Client: The target is ribose-5-phosphate isomerase from the Patescibacteria group: MKVYLAADHGGFNLKEALKAYLQTQGYEVLDEGAHKLEPTDDYPDFMYPAAQKVAADMDSRGIFFCRSGAGAAIVANKVKGVRAVVARSVEDATHAREHNDANVVALSSDSLMAEQARDIIATFLATSFSGEDRHLRRLKKIMKIEEGA

The starting minibinder is: MITIRSKKGDLEAVYDPELEVVKFIKDGKVFNYVTVERFLKMNEEDIRKKLKQMLEYNLRAEEMGKSKVPFKTEEDLEIIVELALKALEEVKKQ

This is the structural model for those sequences.
Amino acid sequence: MKVYLAADHGGFNLKEALKAYLQTQGYEVLDEGAHKLEPTDDYPDFMYPAAQKVAADMDSRGIFFCRSGAGAAIVANKVKGVRAVVARSVEDATHAREHNDANVVALSSDSLMAEQARDIIATFLATSFSGEDRHLRRLKKIMKIEEGA
Amino acid sequence: MITIRSKKGDLEAVYDPELEVVKFIKDGKVFNYVTVERFLKMNEEDIRKKLKQMLEYNLRAEEMGKSKVPFKTEEDLEIIVELALKALEEVKKQ
Repeated sequence: MKVYLAADHGGFNLKEALKAYLQTQGYEVLDEGAHKLEPTDDYPDFMYPAAQKVAADMDSRGIFFCRSGAGAAIVANKVKGVRAVVARSVEDATHAREHNDANVVALSSDSLMAEQARDIIATFLATSFSGEDRHLRRLKKIMKIEEGA
Repeated sequence: MITIRSKKGDLEAVYDPELEVVKFIKDGKVFNYVTVERFLKMNEEDIRKKLKQMLEYNLRAEEMGKSKVPFKTEEDLEIIVELALKALEEVKKQ
């Protein structure tokens, strides 16, 4: 499974810590930046290109880091075929996977220590979508909205 | 709705024209799906690559104790590929 990482300056250090962890777990990690800590960078410059790669790569996941997680999720969700969720707990990650077939998780460097983020990411990457018809019906409605935009 | 089953009956591909998806099922549980729109853009090589990547992921997740896998062997992979190709033929008839 390919795992695309992205962060602005606010998420940079957390991204680097979790990148090392993910590489030890045998994932194909694709770091879409930032590649250095630049205090004046802007999260859309990293999150949008990374989200486009997730959308184009059917079985991939994205893990995006910024201060709150909110900006990363907002930008990622502008990309057709991306379903991004902010997760602050393993329960959030489980729900996003089982119910929403989320392919991007956004993490808050303000709210999460590296160990907490590690547990969330591990859960997100290991949890399958439930495949229930009610969830698929709702996903179809989301896809129709994307087609109309 | 069109259901295609493996010889043992434990693996299924289900084309649902109302939801516009093909679901892949092991022992009554969905383990993957694809939208009809995406599926129509795939050839055999694309389908095989996707299912092989999923097999590799599932084996790693089980070794780590994170989840039970729907299929574990290259033999199962070949069966699922065959079901997917038959499902694609049925989708193309629509």

Consultant: Every structure and binding outcome here is a computed prediction, not a measurement.

Client: What does the first step, Leu19Arg in the binder, do?

Consultant: It ranks far lower than the start. Leu19 sits in a binder loop and rests against the target's Asp133, Leu136 and Arg137. The variant has no reliable modelled placement, so its contacts are unknown, but arginine plausibly spoils a hydrophobic contact and brings positive charge too near the target's Arg137.

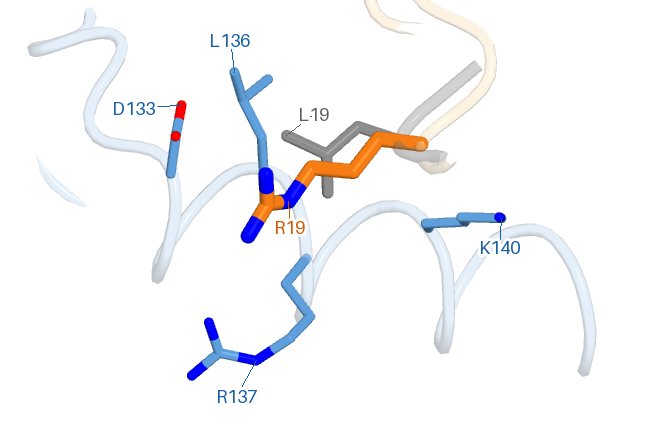
Leu19Arg laid onto the earlier design's pose, with the old side chain gray, the new one orange, and target residues Asp133, Leu136, Arg137 and Lys140 blue. Dashes in these pictures mark polar contacts in a single prediction; some don't hold up in repeat predictions, and the text doesn't count them.

Client: What about Val30Leu?

Consultant: Predicted binding is much weaker. Val30, on the binder's fourth strand, lies against the target's Gly131, and with leucine no trustworthy complex emerges. Glycine lets a neighbour come close to the backbone, so there may be no room for a longer side chain.

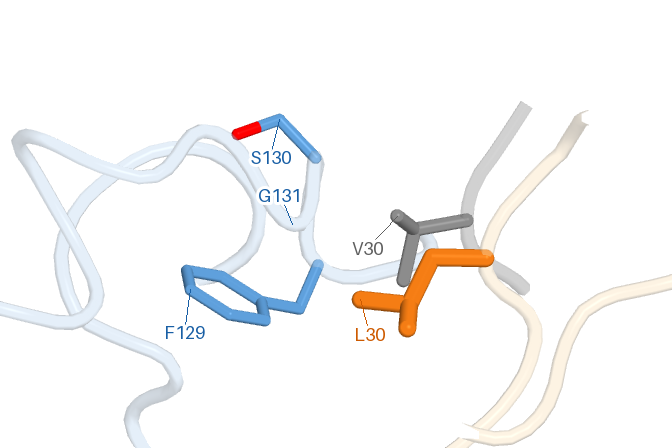
Val30Leu beside target residues Phe129, Ser130 and Gly131.

Client: How does Glu20Asp + Lys50Asn fare?

Consultant: The pair ranks far lower. In the start, binder Glu20 touches the target's Lys140, while Lys50, on the binder's second helix, meets target Met58 and forms a salt bridge with target Asp59. The variant cannot be placed with confidence. Both side chains shorten and one loses its charge, and either change could be responsible.

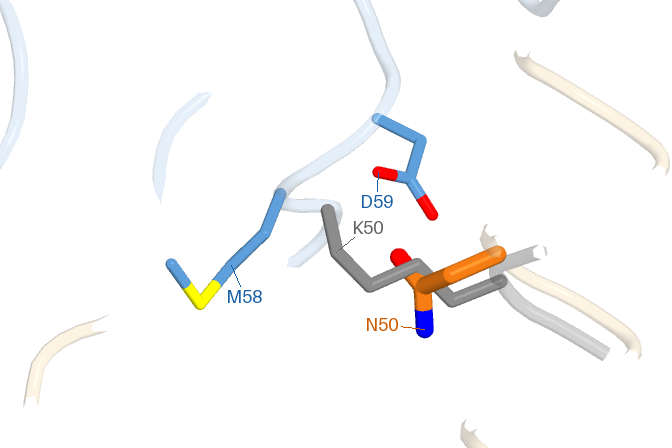
Lys50Asn with target residues Met58 and Asp59.

Client: And Gln53Asn?

Consultant: This variant is predicted to bind much more tightly and becomes the running best. Gln53, on the binder's second helix, only grazes the target's Asp59, and the shorter asparagine has no consistent contact here. Elsewhere, binder Val34 gains a contact with target Met58. The binder may settle differently, but these contacts do not explain so large a gain.

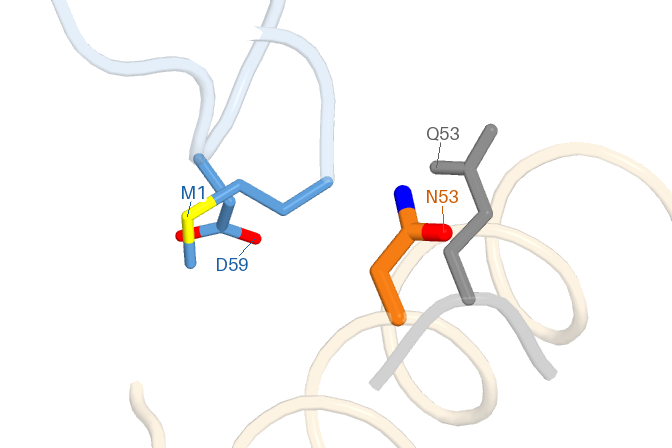
Gln53Asn near target residues Met1 and Asp59.

Client: What happens with Tyr33Trp + Asn58Leu?

Consultant: It ranks far lower than the running best. Tyr33, on the binder's fourth strand, hydrogen-bonds to the target's Asp101 and nestles against its Phe129 and Leu136. Tryptophan keeps those interactions and reaches target Leu139, while binder position 58 brushes target Ser128 either way. However, the binder's Glu18 and Glu20 lose target Lys140, and its Leu19 loses target Leu136. The larger ring may displace that stretch, though neither mutation is isolated.

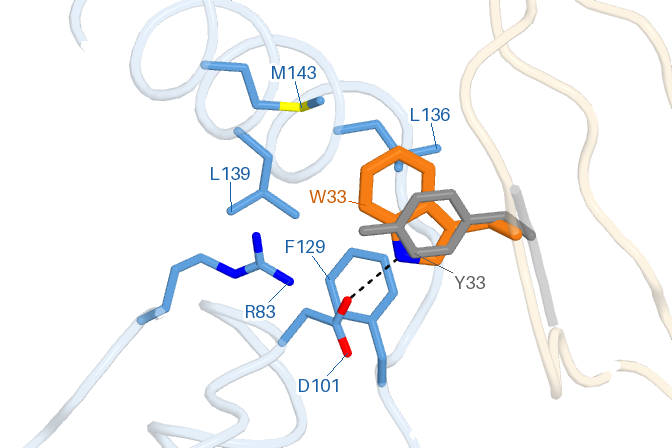
Tyr33Trp among target residues including Asp101, Phe129, Leu136 and Leu139.

Client: How about Glu37Arg + Tyr57Val?

Consultant: Predicted binding is tighter, and both mutations join Gln53Asn in the running best. On the binder's first helix, Glu37 sits near the target's like-charged Glu147, and arginine turns that into a salt bridge. Binder Tyr57 contacts target Met1, Leu125 and Ala126 and hydrogen-bonds to the target backbone, whereas valine keeps only the Ala126 contact. Binder Asn58 also gains a hydrogen bond to target Ser128, and binder Val34 leaves target Met58. Relief of repulsion may help, but the credit belongs to the pair.

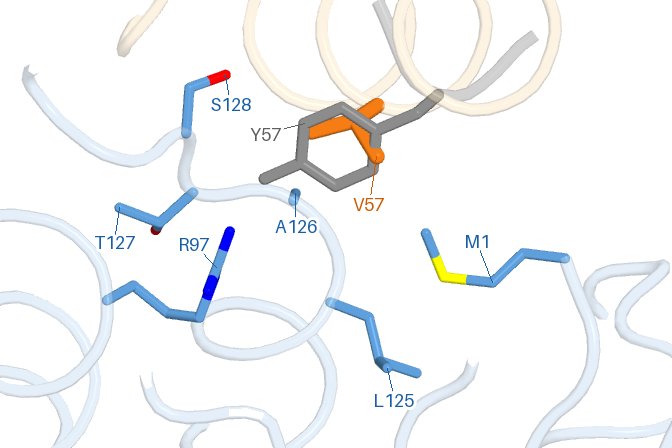
Tyr57Val with target residues including Met1, Leu125, Ala126 and Thr127.

Client: What does Lys50Phe + Ile80Phe give?

Consultant: A design that ranks lower. Phenylalanine at binder position 50 lies against the target's Met58 and Asp59 but cannot make lysine's salt bridge. Position 80, on the binder's third helix, has no lasting target contact with either residue. Binder Asn53 gains contact with target Asp59, and binder Glu56 hydrogen-bonds to the backbone of target Met1. The lost charge pair may outweigh those gains, although an effect of Phe80 on the binder's fold is possible.

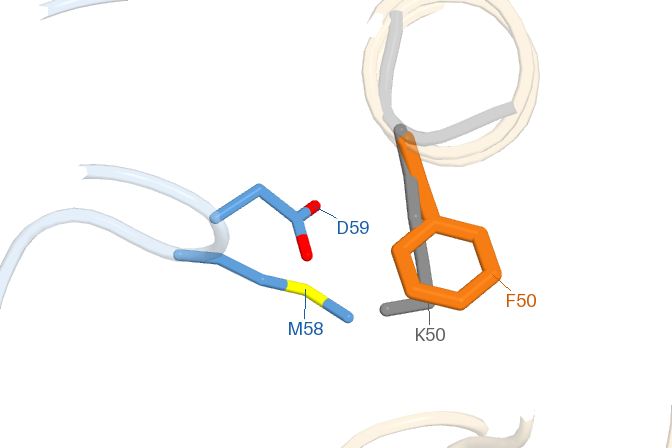
Lys50Phe beside target residues Met58 and Asp59.

Client: And Arg60Leu?

Consultant: It is predicted to bind much more weakly. Arg60, on the binder's second helix, hydrogen-bonds to the target's Gln25 backbone and to its Tyr27, and also leans on that tyrosine. Leucine merely skims Tyr27, and its side chain cannot donate hydrogen bonds, which probably explains the drop. New contacts from binder Val21 to target Leu136 and binder Lys66 to target Thr123 do not make up for it.

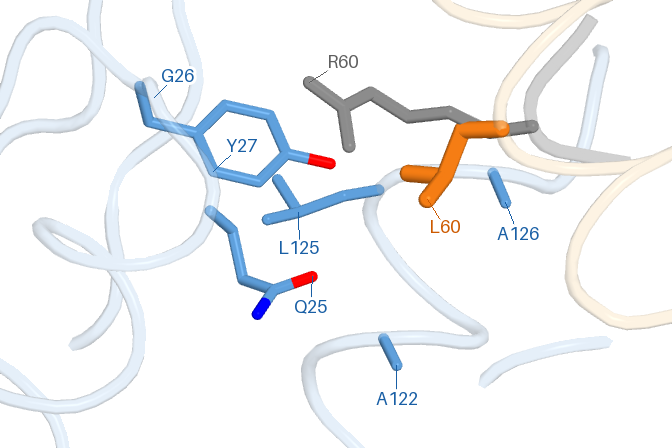
Arg60Leu with target residues including Gln25, Tyr27 and Ala126.

Client: What comes of Tyr33Arg + Asn58Gln?

Consultant: That step ranks far lower. The variant has no dependable pose in which to read new contacts. Arginine removes the binder ring that meets the target's Asp101, Phe129 and Leu136, and glutamine lengthens the side chain that hydrogen-bonds to target Ser128. Either could disturb the fit.

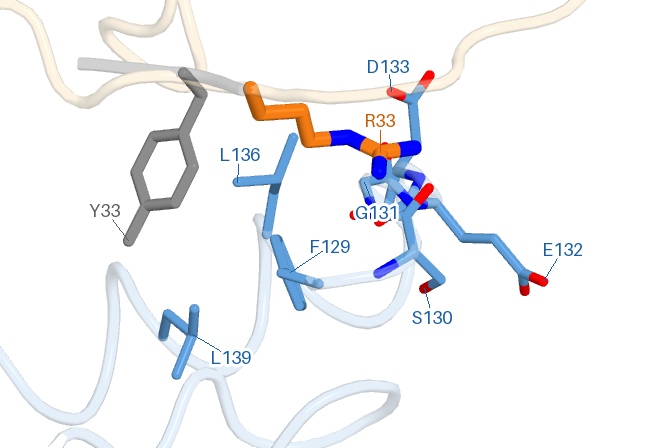
Tyr33Arg laid onto the earlier design's pose, near target residues including Phe129, Asp133 and Leu136.

Client: And Tyr33Arg + Ala61Ile?

Consultant: Again predicted binding is far weaker, and the placement is uncertain. Binder Ala61 sits against the target's Ala126, where isoleucine may be too bulky. Since this step and the previous one share Tyr33Arg, suspicion falls on a charged side chain replacing an aromatic one beside hydrophobic residues, but neither step isolates it.

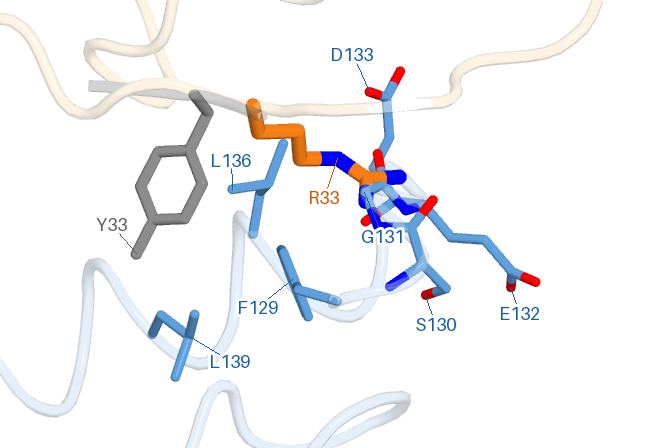
Tyr33Arg from this variant laid onto the earlier design's pose, with target residues including Phe129, Leu136 and Leu139.

Client: How does Leu19Val do?

Consultant: It ranks lower. Valine keeps the binder loop in touch with the target's Leu136 and Arg137 but no longer reaches its Asp133. Taken with the arginine result, this suggests the position needs both leucine's hydrophobic character and its length.

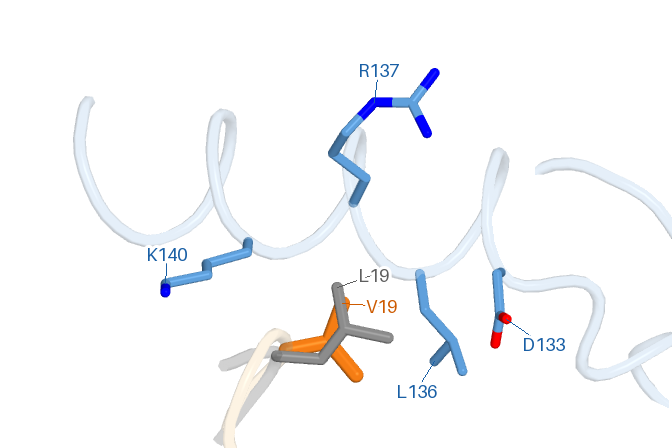
Leu19Val beside target residues Asp133, Leu136, Arg137 and Lys140.

Client: What about Asn32Asp + Met54Gln?

Consultant: This pair ranks higher and is carried into the running best. Met54, on the binder's second helix, hardly meets the target's Ser128, whereas glutamine hydrogen-bonds to it. Binder Glu56 also gains a hydrogen bond to the backbone of target Met1. Binder Asn32 has no regular contact, and aspartate there sits near the target's Asp59, which looks unfavorable. An amide partnering the serine is the likelier benefit, but that is an inference.

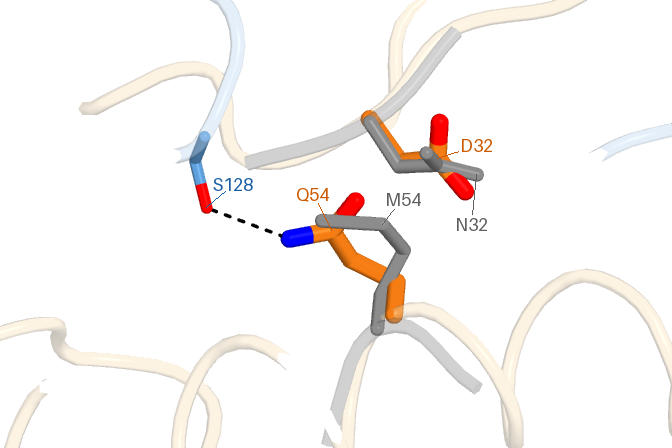
Met54Gln + Asn32Asp, with target residue Ser128.

Client: What is the result of Tyr33Trp + Arg60Tyr?

Consultant: Much weaker predicted binding, with no convincing bound arrangement. The step alters the binder's hydrogen-bonding partner for target Asp101 and its partner for target Gln25 and Tyr27. The new rings may not reproduce that geometry, though their separate effects are unknown.

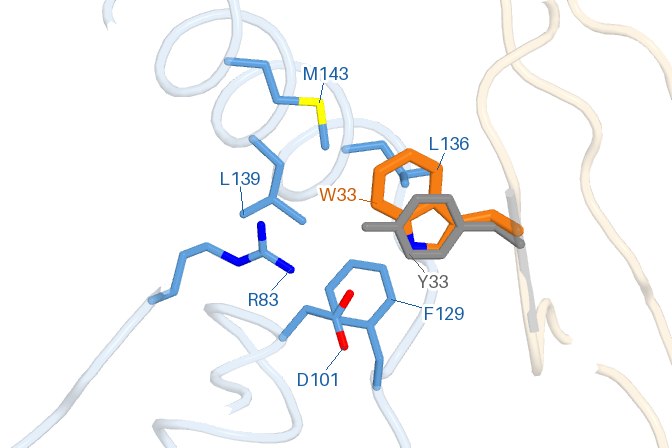
Tyr33Trp with target residues including Arg83, Asp101, Phe129 and Leu136.

Client: And Lys50Asn on its own?

Consultant: The design ranks lower. Asparagine still touches the target's Met58 and Asp59, but the salt bridge to Asp59 is gone. Phenylalanine shows the same pattern, so the positive charge seems to matter beyond simply filling the space.

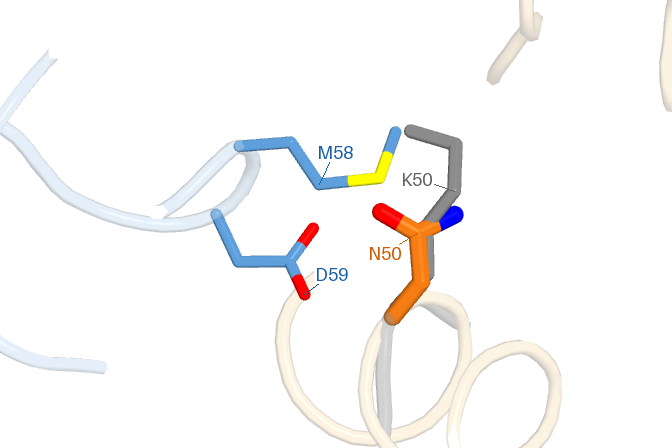
Lys50Asn next to target residues Met58 and Asp59.

Client: What does Arg60Leu do in the current running best?

Consultant: It is predicted to bind more weakly, by a smaller margin than before. Binder Leu60 and Met64 both pick up contact with the target's Ala126, but the hydrogen bonds to target Gln25 and Tyr27 disappear, as does the one from binder Glu56 to target Met1. Hydrophobic contact appears an incomplete substitute for them.

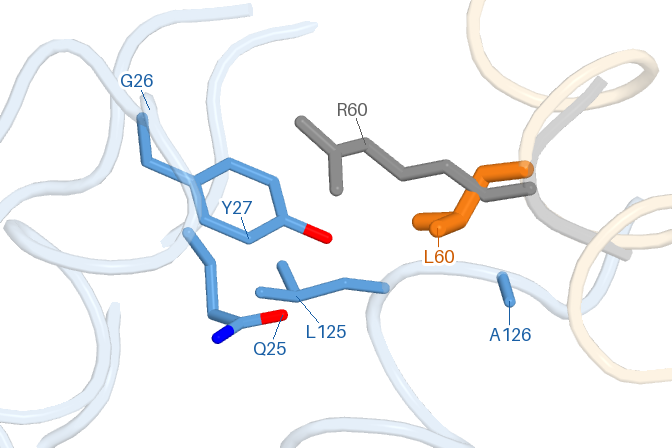
Arg60Leu near target residues Gln25, Gly26, Tyr27, Leu125 and Ala126.

Client: How about Lys49Ala + Lys66Gln?

Consultant: The ranking is essentially unchanged, so the running best stays. Alanine removes a positive charge on the binder's second helix near the target's Lys2. Binder loop position 66 trades a faint contact with target Thr123 for faint ones with target Ala126 and Thr127. Binder Asn53 gains a hydrogen bond to the target's Asp59 backbone, while binder Lys23 loses target Leu136. These effects may be small or may cancel.

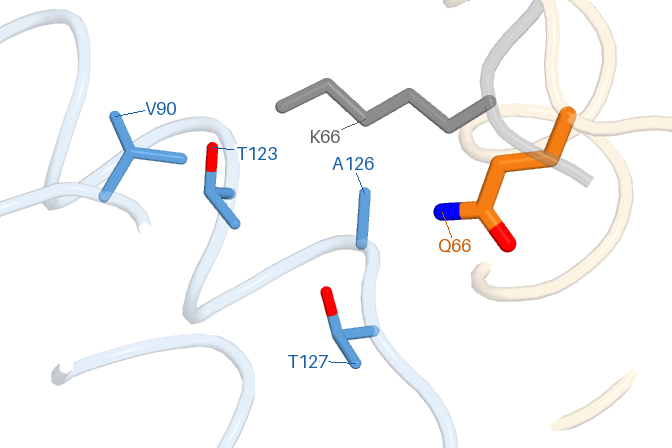
Lys66Gln with target residues Val90, Thr123, Ala126 and Thr127.

Client: And Arg37Ser + Ile79Glu?

Consultant: Predicted binding is about the same, and neither mutation is kept. Serine gives up the salt bridge to the target's Glu147, and position 79, on the binder's third helix, makes no stable target contact before or after. The bridge therefore looks dispensable. If position 37 contributes to the earlier gain, it may be mostly by shedding glutamate's repulsion.

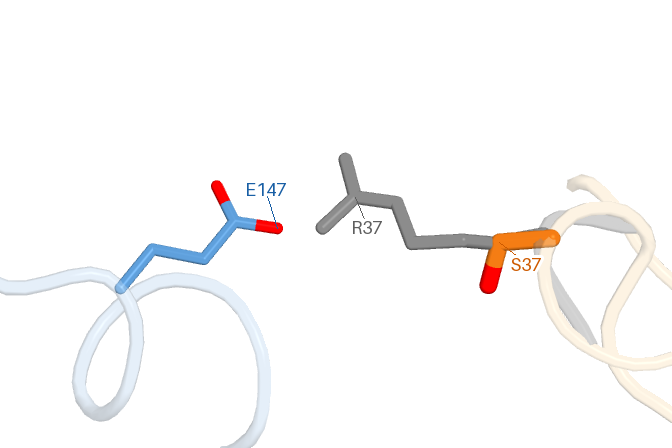
Arg37Ser beside target residue Glu147.

Client: What happens with Arg37Phe + Arg60Phe?

Consultant: It ranks far lower. Binder Phe37 loses touch with the target's Glu147. Binder Phe60 rests on target Tyr27 and Ala126 without arginine's hydrogen bonds, and binder Glu56 loses its bond to target Met1. The Arg60Leu and serine results point toward position 60 as the main cost, although phenylalanine at 37 could add its own.

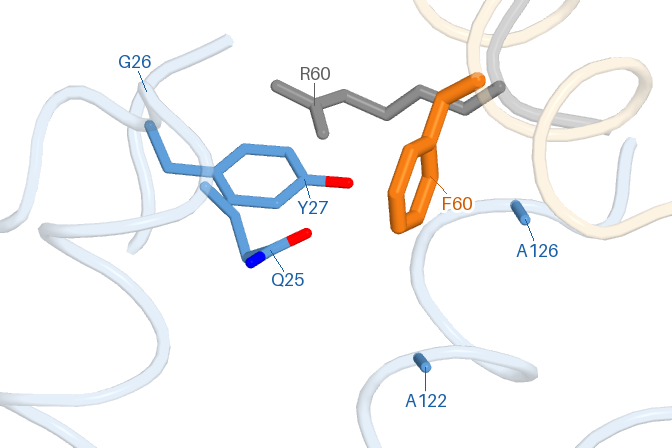
Arg60Phe with target residues including Gln25, Tyr27 and Ala126.

Client: Which design is best overall?

Consultant: The one carrying Asn32Asp + Glu37Arg + Gln53Asn + Met54Gln + Tyr57Val. It is predicted to bind much more tightly than the start, with a confidently modelled interface. Its sequence is: MITIRSKKGDLEAVYDPELEVVKFIKDGKVFDYVTVRRFLKMNEEDIRKKLKNQLEVNLRAEEMGKSKVPFKTEEDLEIIVELALKALEEVKKQ

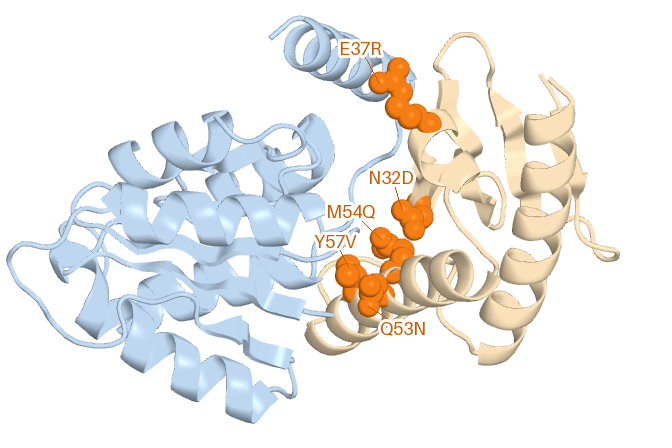
The whole final complex, with the target pale blue, the binder pale orange and the side chains that differ from the start as orange spheres.

Client: So what does this target want from a binder?

Consultant: On the evidence of single mutations, the predictions favor leucine at binder position 19, against the target helix bearing Asp133, Leu136 and Arg137, and a compact valine at 30, against target Gly131. They favor lysine at 50 to pair with target Asp59, and arginine at 60 to hydrogen-bond with target Gln25 and Tyr27. Asparagine is strongly preferred to glutamine at 53, for unclear reasons.

Paired mutations give less certain support for tyrosine at binder position 33, facing target Asp101, Phe129 and Leu136, and for amides at 54 and 58, facing target Ser128. The same goes for a non-acidic residue at 37, near target Glu147, together with valine at 57.

The predictions disfavor extra bulk at binder position 30 and probably 33, arginine or a shorter side chain at 19, and loss of the charge at 50 or the hydrogen bonds at 60, even when the replacement still touches the target.